The target was a bacterial DUF4298 domain-containing protein, or possibly one domain of it: MKATLTIEEFPIIRDALKREMALLEAKLQLIKEEVNGFEKRFNMSSSKFIQDFEQGILGDDQAFFEWWGLVRGAIKLEEKMSKIKAVLSS

The starting nanobody, numbered sequentially along its chain, was: EVQLVESGGGLVRAGGSLRLSCAASLRVHSFLIKYLGWFRQDPGKEREFVAAINANDDSTSYPDSVKGRFTISKDNARNAVYLQMNNLKPEDTAVYYCAVSLEYSIREEDFSYWGQGTQVTVSS

Predicted starting complex, target first:
């Protein structure tokens, strides 16, 4: 018979995932602050920027590559955070 | 992806209250959200702005027709937004829609994601 184990039964693993979640939340907040700076500088939402930049409309300004990397990085962080949150609530 | 599901609609007498809820799956795009809002529509009429809340600073906006009677709020832990509707009038009868804007604007055309709607009926 296979016992079903939950994350609540492994306090060391649960605590490690909670610490990782806190780190990712802090990193995401720093990225949001930098992204907000770009949005203000260029008077453009990141949703619009990603659409236009990836279609090749905006040209090659180095600031755009930095902004693009931050937005894509934030998306990846939120996907990872979503997976950790799902494990912690199982 | 963003999915919006409204609930809490129904039939209520004039002067009554209802609380609408909107559950949102914000997991992959939540940092892009600028506004969460509520709109309403009678059949055959244009959709009317009802309320919006700024995702960053929680400031709120209402038209004069509902100001003082309706309150928008959000709960980030539950990925939910709410509309508390007090002192309801027959003219508040409509389908109510939850919506999300990724733009620095609360104009209807700048809301990119919409729920299916919940009916609110206010009888005299």
């Amino acid at each position: 018979m296979k016992a079903t184990l939950t994350i609540e039964e492994f306090p060391i693993i649960r605590d490690a995932l909670k610490r990782e979640m806190a780190l990712l939340e802090a990193k995401l907040q720093l990225i949001k602050e930098e992204v907000n700076g770009f949005e203000k500088r260029f008077n453009m939402s990141s949703s619009k920027f990603i659409q236009d930049f990836e279609q090749g409309i905006l040209g090659d300004d180095q600031a755009f590559f930095e902004w693009w990397g931050l937005v894509r990085g934030a998306i990846k962080l939120e996907e990872k955070m979503s997976k950790i949150k799902a494990v912690l609530s199982s | 992806e963003v999915q919006l599901v409204e609930s809490g609609g129904g039939l209520v007498r004039a002067g009554g209250s209802l609380r609408l809820s909107c559950a949102a799956s914000l997991r992959v795009h939540s940092f892009l959200i600028k506004y969460l809002g509520w709109f309403r529509q009678d059949p055959g009429k244009e959709r009317e702005f009802v309320a919006a809340i700024n995702a960053n600073d929680d400031s709120t906006s209402y038209p004069d027709s509902v100001k003082g009677r309706f309150t928008i709020s959000k709960d980030n832990a539950r990925n939910a937004v709410y509309l508390q509707m007090n002192n309801l009038k027959p003219e508040d009868t409509a389908v109510y829609y939850c919506a999300v804007s990724l733009e620095y604007s609360i104009r209807e055309e700048d809301f990119s994601y919409w729920g299916q709607g919940t009916q609110v009926t206010v009888s005299s």

All the structures and binding outcomes here came from computational prediction, and none was measured.

We began with R27P and K34R, both in the binder's CDR1. This variant was predicted to be a weaker hit than the baseline, our best design so far, which at this point was the starting nanobody. R27 had only grazed target S82, while K34 had formed a salt bridge with target E39. The variant could not be placed reliably on the target. Proline may have constrained the loop, or arginine may have fitted the bridge poorly despite keeping the charge.

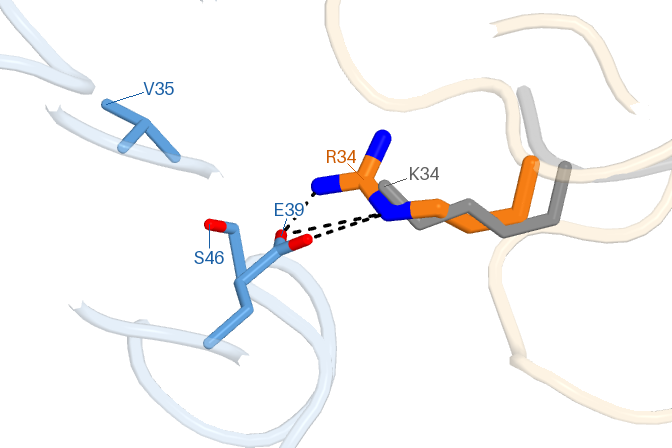
K34R is shown near target V35, E39 and S46, with the old side chain gray, the new one orange and target residues blue. Dashes in these pictures mark polar contacts in a single prediction; a bond that most other predictions lack is treated as absent in the text.

Next, consider H29K with S30K, also in CDR1. Relative to the baseline, predicted affinity was essentially unchanged, so neither mutation was kept. Position 29 only brushed target E78, before and after. S30 had hydrogen-bonded to E78 through both side chain and backbone, and lysine kept just the backbone bond. Placing positive charges near a glutamate had produced no salt bridge.

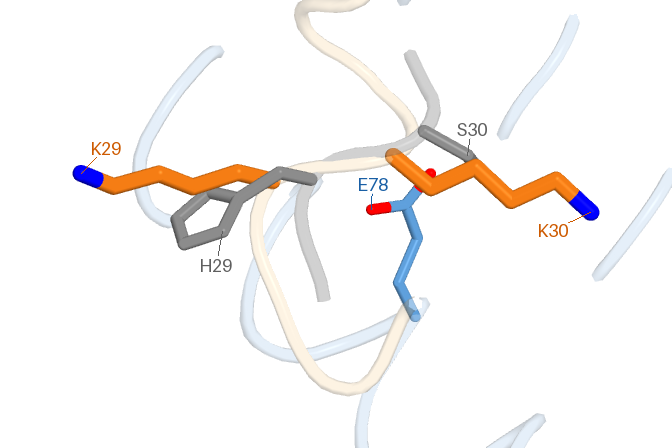
S30K and H29K are shown with target E78.

Assuming the binder acquired L102E in CDR3, the complex was predicted to be more stable. Leucine had rested against target S47, and glutamate kept that contact while adding a hydrogen bond. A carboxylate can accept a bond from a serine, which a leucine side chain cannot, and that plausibly explained the gain. L102E became part of the baseline.

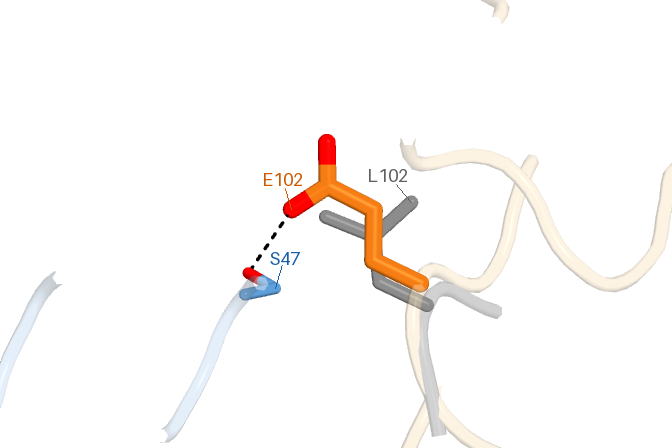
L102E is shown with target S47.

The binder with S30A in CDR1 was a comparable hit to the baseline in the prediction, and we did not carry it forward. Alanine gave up the side-chain hydrogen bond to target E78 but retained the backbone one. As with lysine earlier, the serine hydroxyl looked dispensable.

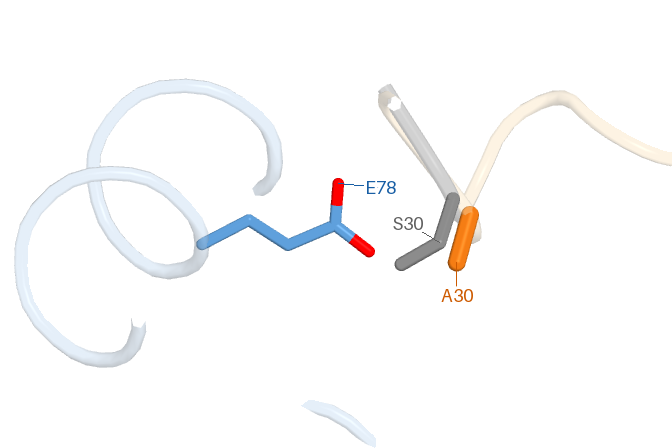
S30A is shown with target E78.

Now consider L32H in CDR1 together with E102S in CDR3. Predicted affinity fell far below the baseline. Binder L32 had leaned on target S46, and E102 had bonded to the neighboring S47. With both replaced, no dependable binding pose emerged. Histidine is more polar than leucine and serine has less reach than glutamate, so either might have loosened the hold on this stretch of helix.

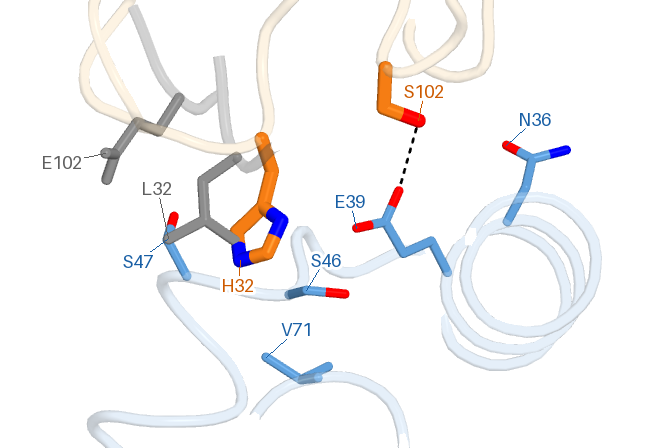
L32H and E102S are shown with target N36, E39, S46, S47 and V71.

With Y104K in CDR3, the modelled complex was less stable than the baseline. The tyrosine had hydrogen-bonded to target E39 and lain against both E39 and S45. You might expect lysine to pair with that glutamate, but it hardly made contact, and binder F31 also lost its packing against target E78. A complementary charge apparently could not replace a rigid ring carrying a hydrogen-bonding group.

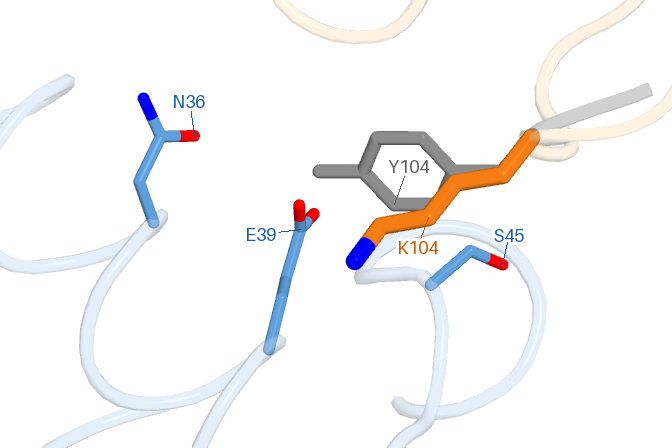
Y104K is shown with target N36, E39 and S45.

The variant with Y104I, at the same position, was predicted to be a weaker hit than the baseline. Isoleucine only skimmed target N43 and S45, and the tyrosine's bond and packing with E39 were gone. It is hydrophobic, but shorter and without a hydroxyl, so this site seemed to need more than a greasy side chain.

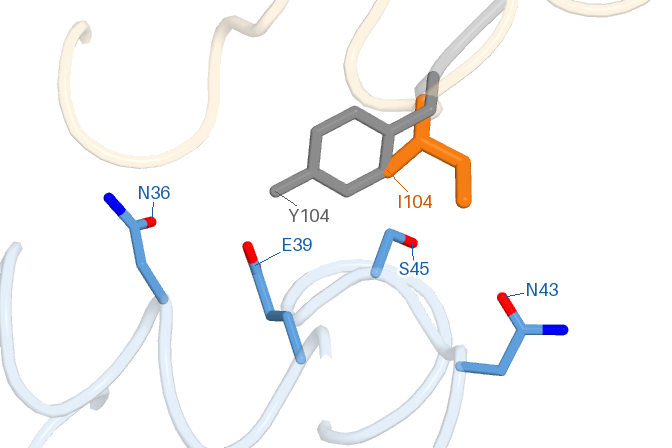
Y104I is shown with target N36, E39, N43 and S45.

Back in CDR1, consider F31H with L32K. Computed affinity dropped sharply relative to the baseline, and the variant had no convincing pose. F31 had sat among target L28, K32, V35, V71, A74 and E78, with its backbone bonded to E78, while binder L32 had contacted target S46. That patch around F31 is largely nonpolar, and even lysine and glutamate can contribute their carbon stems. Making both binder residues polar probably spoiled the packing, though their effects could not be separated.

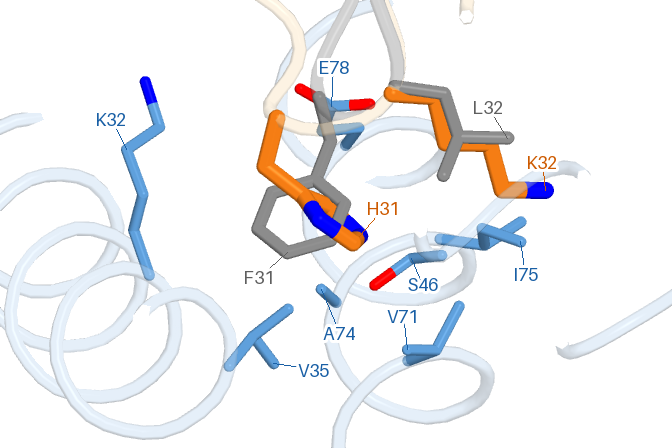
F31H and L32K, laid onto the earlier design's pose, are shown with target K32, V35, S46, V71, A74, I75 and E78.

Assuming the binder took on F31R alone, the predicted complex was far less stable than the baseline. Where phenylalanine had nestled between the target's helices, arginine left no trustworthy pose. Target E78 was nearby, but burying a charge among valines and an alanine probably cost more than any attraction could repay.

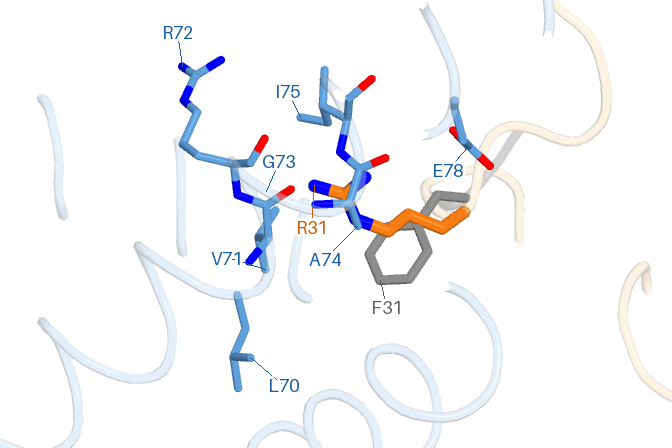
F31R, laid onto the earlier design's pose, is shown with target residues including V71, A74, I75 and E78.

The binder with F31I was predicted to be a stronger hit than the baseline. Isoleucine kept the packing against target K32, V35 and A74, but gave up the contacts with L28, V71 and E78. Next door, binder S30 gained a hydrogen bond to target K32. So a smaller footprint did better, perhaps because a compact, still hydrophobic side chain let the loop settle more comfortably. F31I joined L102E in the baseline.

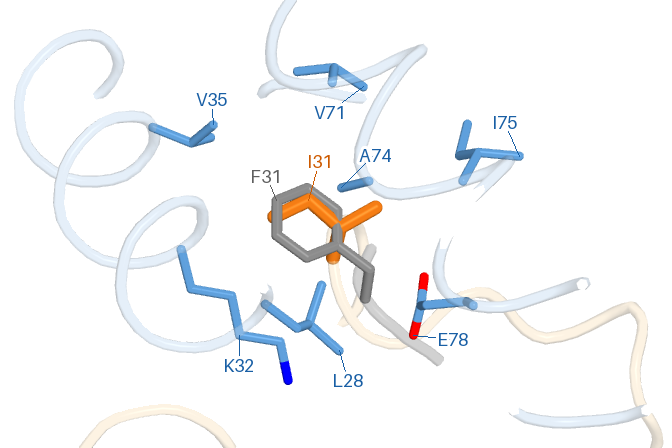
F31I is shown with target L28, K32, V35, V71, A74, I75 and E78.

Then consider N56Q in CDR2 with E103K in CDR3. Relative to the baseline, predicted affinity was greatly lowered. Position 56 stayed in marginal contact with target N36. E103 had hydrogen-bonded to target S45, whereas lysine found no lasting partner. The lost bond and reversed charge, close to target K48, made E103K the likelier cause, although it was never tried alone.

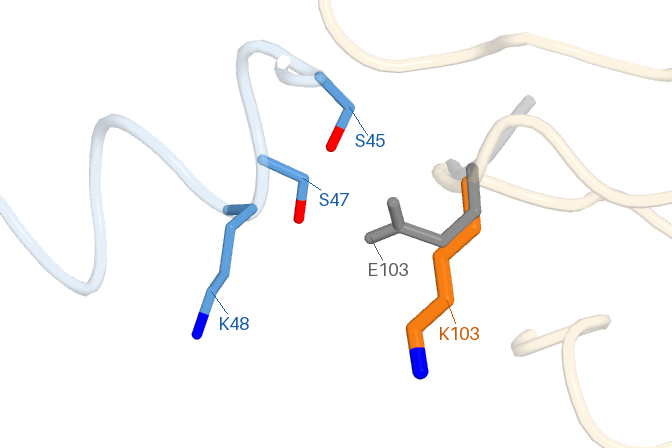
E103K is shown with target S45, S47 and K48.

With L26Y in CDR1, the complex was expected to be about as stable as before, and the baseline stayed put. Leucine had lain against target S82, which tyrosine only grazed, and binder Y104 lost its packing against target S45. Neither change seemed to matter much, suggesting that position 26 was peripheral.

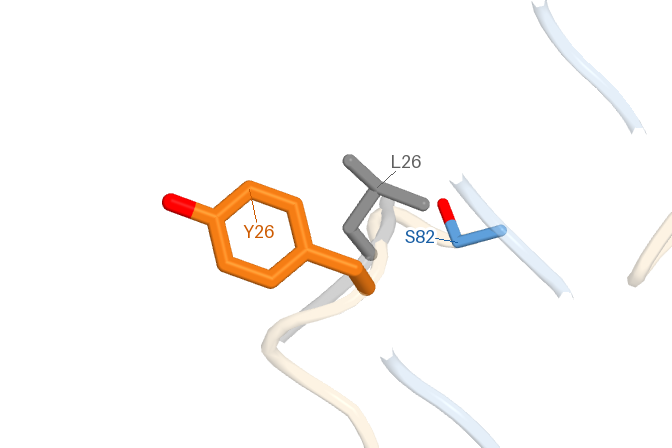
L26Y is shown with target S82.

The variant combining E102L and Y104N in CDR3 came out as a far weaker predicted hit than the baseline. Restoring leucine kept the contact with target S47 but removed the hydrogen bond, undoing our earlier gain. Asparagine held no persistent contact where tyrosine had engaged target E39 and S45. Both losses probably contributed.

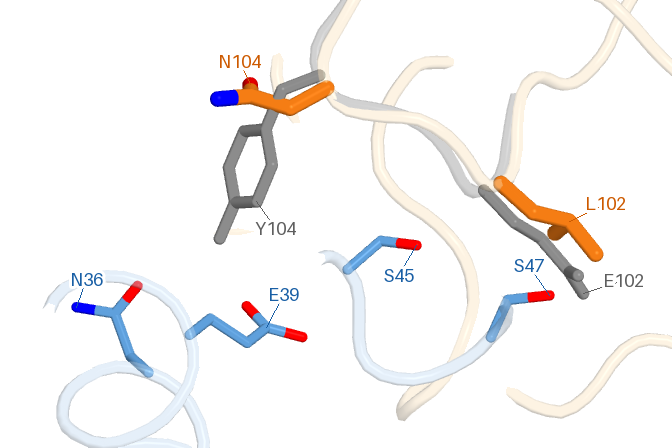
E102L and Y104N are shown with target N36, E39, S45 and S47.

Consider Y104D by itself. Predicted affinity was lower than the baseline's. The tyrosine's contacts with target E39 and S45 disappeared, and aspartate established nothing stable in their place. It was probably too short, and its negative charge would not favor an approach to E39.

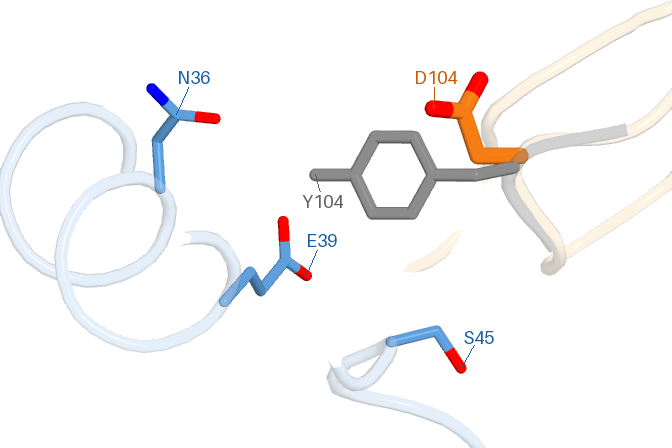
Y104D is shown with target N36, E39 and S45.

Assuming the binder acquired H29N and S30A in CDR1, the modelled complex was more stable than the baseline. H29 had rested against target I75, whereas N29 made a backbone hydrogen bond to target K32. S30 had bonded to target K32 and E78, while alanine only brushed E78. Elsewhere, binder R27 gained a salt bridge to target E25, and both R27 and I31 gained packing against E78. The loop appeared to have reseated itself. S30A had been neutral in an earlier background, but H29N was never tried alone, so the credit belonged to the pair. Both entered the baseline.

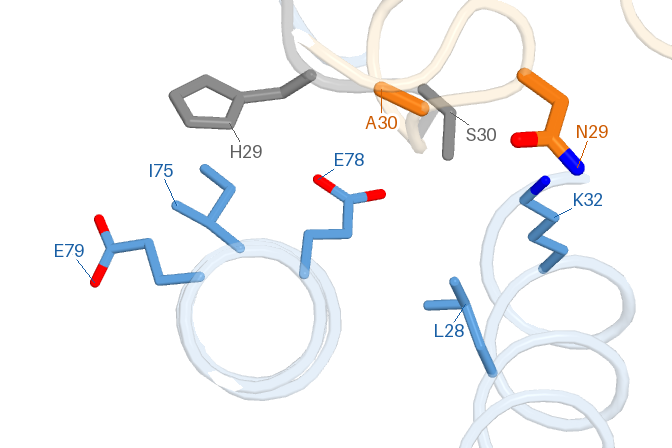
S30A and H29N are shown with target L28, K32, I75, E78 and E79.

The binder with R27K in CDR1 and Y104L in CDR3 was predicted to be a weaker hit than the baseline. Lysine kept the charge but lost arginine's bridge to target E25 and its packing against E78. Leucine lay against target N43, M44 and S45, leaving behind the tyrosine's bond to E39.

Other contacts shifted too. Binder N29 traded its bond to target K32 for packing against I75, A30 gained a backbone bond to E78, and K34 added packing against E39. Binder L32 lost touch with target S47, and framework A77 lost its backbone bond to target K85. The new contacts apparently did not make up for the polar links that had gone.

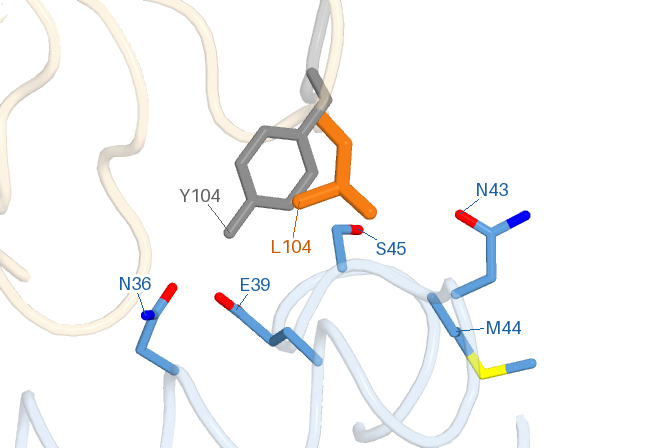
Y104L is shown with target N36, E39, N43, M44 and S45.

Now consider R27Y with K34H, both in CDR1. Relative to the baseline, computed affinity was lowered. Tyrosine settled against target L28 and M81 in place of arginine's contacts with E25 and E78. Histidine still reached target E39, but through a hydrogen bond instead of a salt bridge. Trading charge pairs for mostly neutral contacts seemed a poor exchange, though we could not apportion the loss.

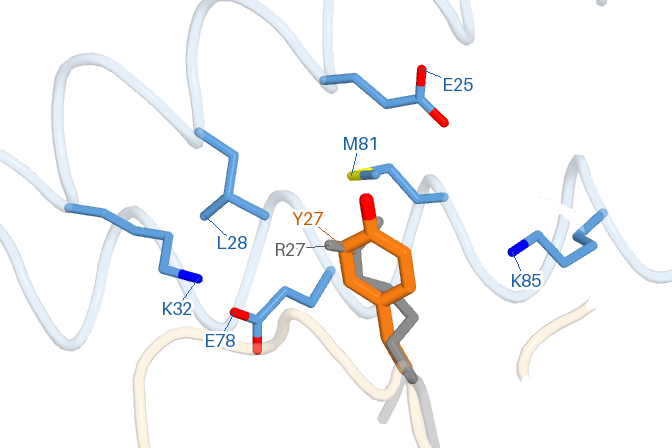
R27Y is shown with target E25, L28, K32, E78, M81 and K85.

With L32I in CDR1 and Y104N in CDR3, the predicted complex was much less stable than the baseline. Binder L32 had lain across target S46 and S47, and Y104 had engaged E39 and S45. The variant yielded no reliable pose. Losing the tyrosine fitted the earlier pattern, and isoleucine's branching close to the backbone may have added a poor fit, but that remained unresolved.

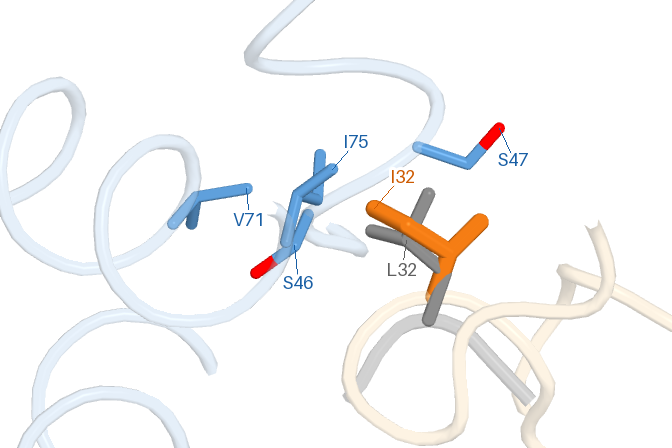
L32I is shown with target S46, S47, V71 and I75.

The best design overall therefore carried H29N, S30A, F31I and L102E. It had a confidently modelled interface and was predicted to bind far better than the starting nanobody.

Its sequence was: EVQLVESGGGLVRAGGSLRLSCAASLRVNAILIKYLGWFRQDPGKEREFVAAINANDDSTSYPDSVKGRFTISKDNARNAVYLQMNNLKPEDTAVYYCAVSEEYSIREEDFSYWGQGTQVTVSS

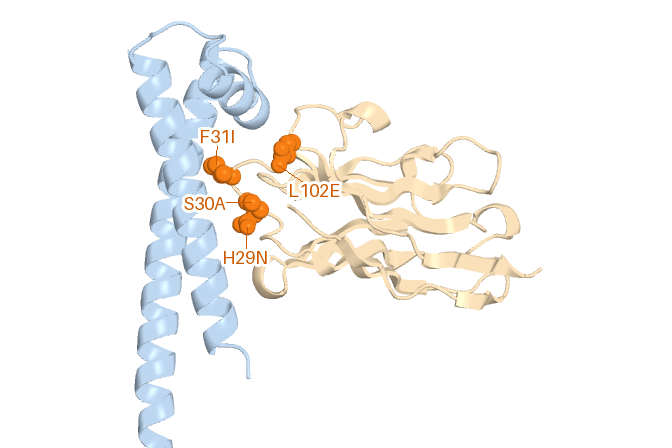
The whole final complex is shown with the target pale blue, the binder pale orange and side chains that differ from the start as orange spheres.

So what did this target want from a binder? In CDR1, the predictions favored a compact hydrophobic residue at position 31, against target K32, V35, A74 and E78, with isoleucine ahead of phenylalanine. They favored asparagine and alanine together at 29 and 30, where the hydrogen bonding in this part of the loop came from the backbone. The best design also kept R27 and K34 paired with target E25 and E39, and L32 against target S46 and S47. Every variant that altered those residues did worse, though always with a second mutation present.

In CDR3, the predictions favored polar side chains able to reach the target's serines: glutamate at 102 for S47 and, less certainly, at 103 for S45. At 104 they favored tyrosine, which both packed against and hydrogen-bonded to target E39.

The changes to avoid, on these predictions, were arginine at 31, a swap of Y104 for a charged or aliphatic side chain, and probably a charge reversal at 103. An opposite charge nearby was not enough on its own, and the side chain also seemed to need the shape and reach to meet its partner.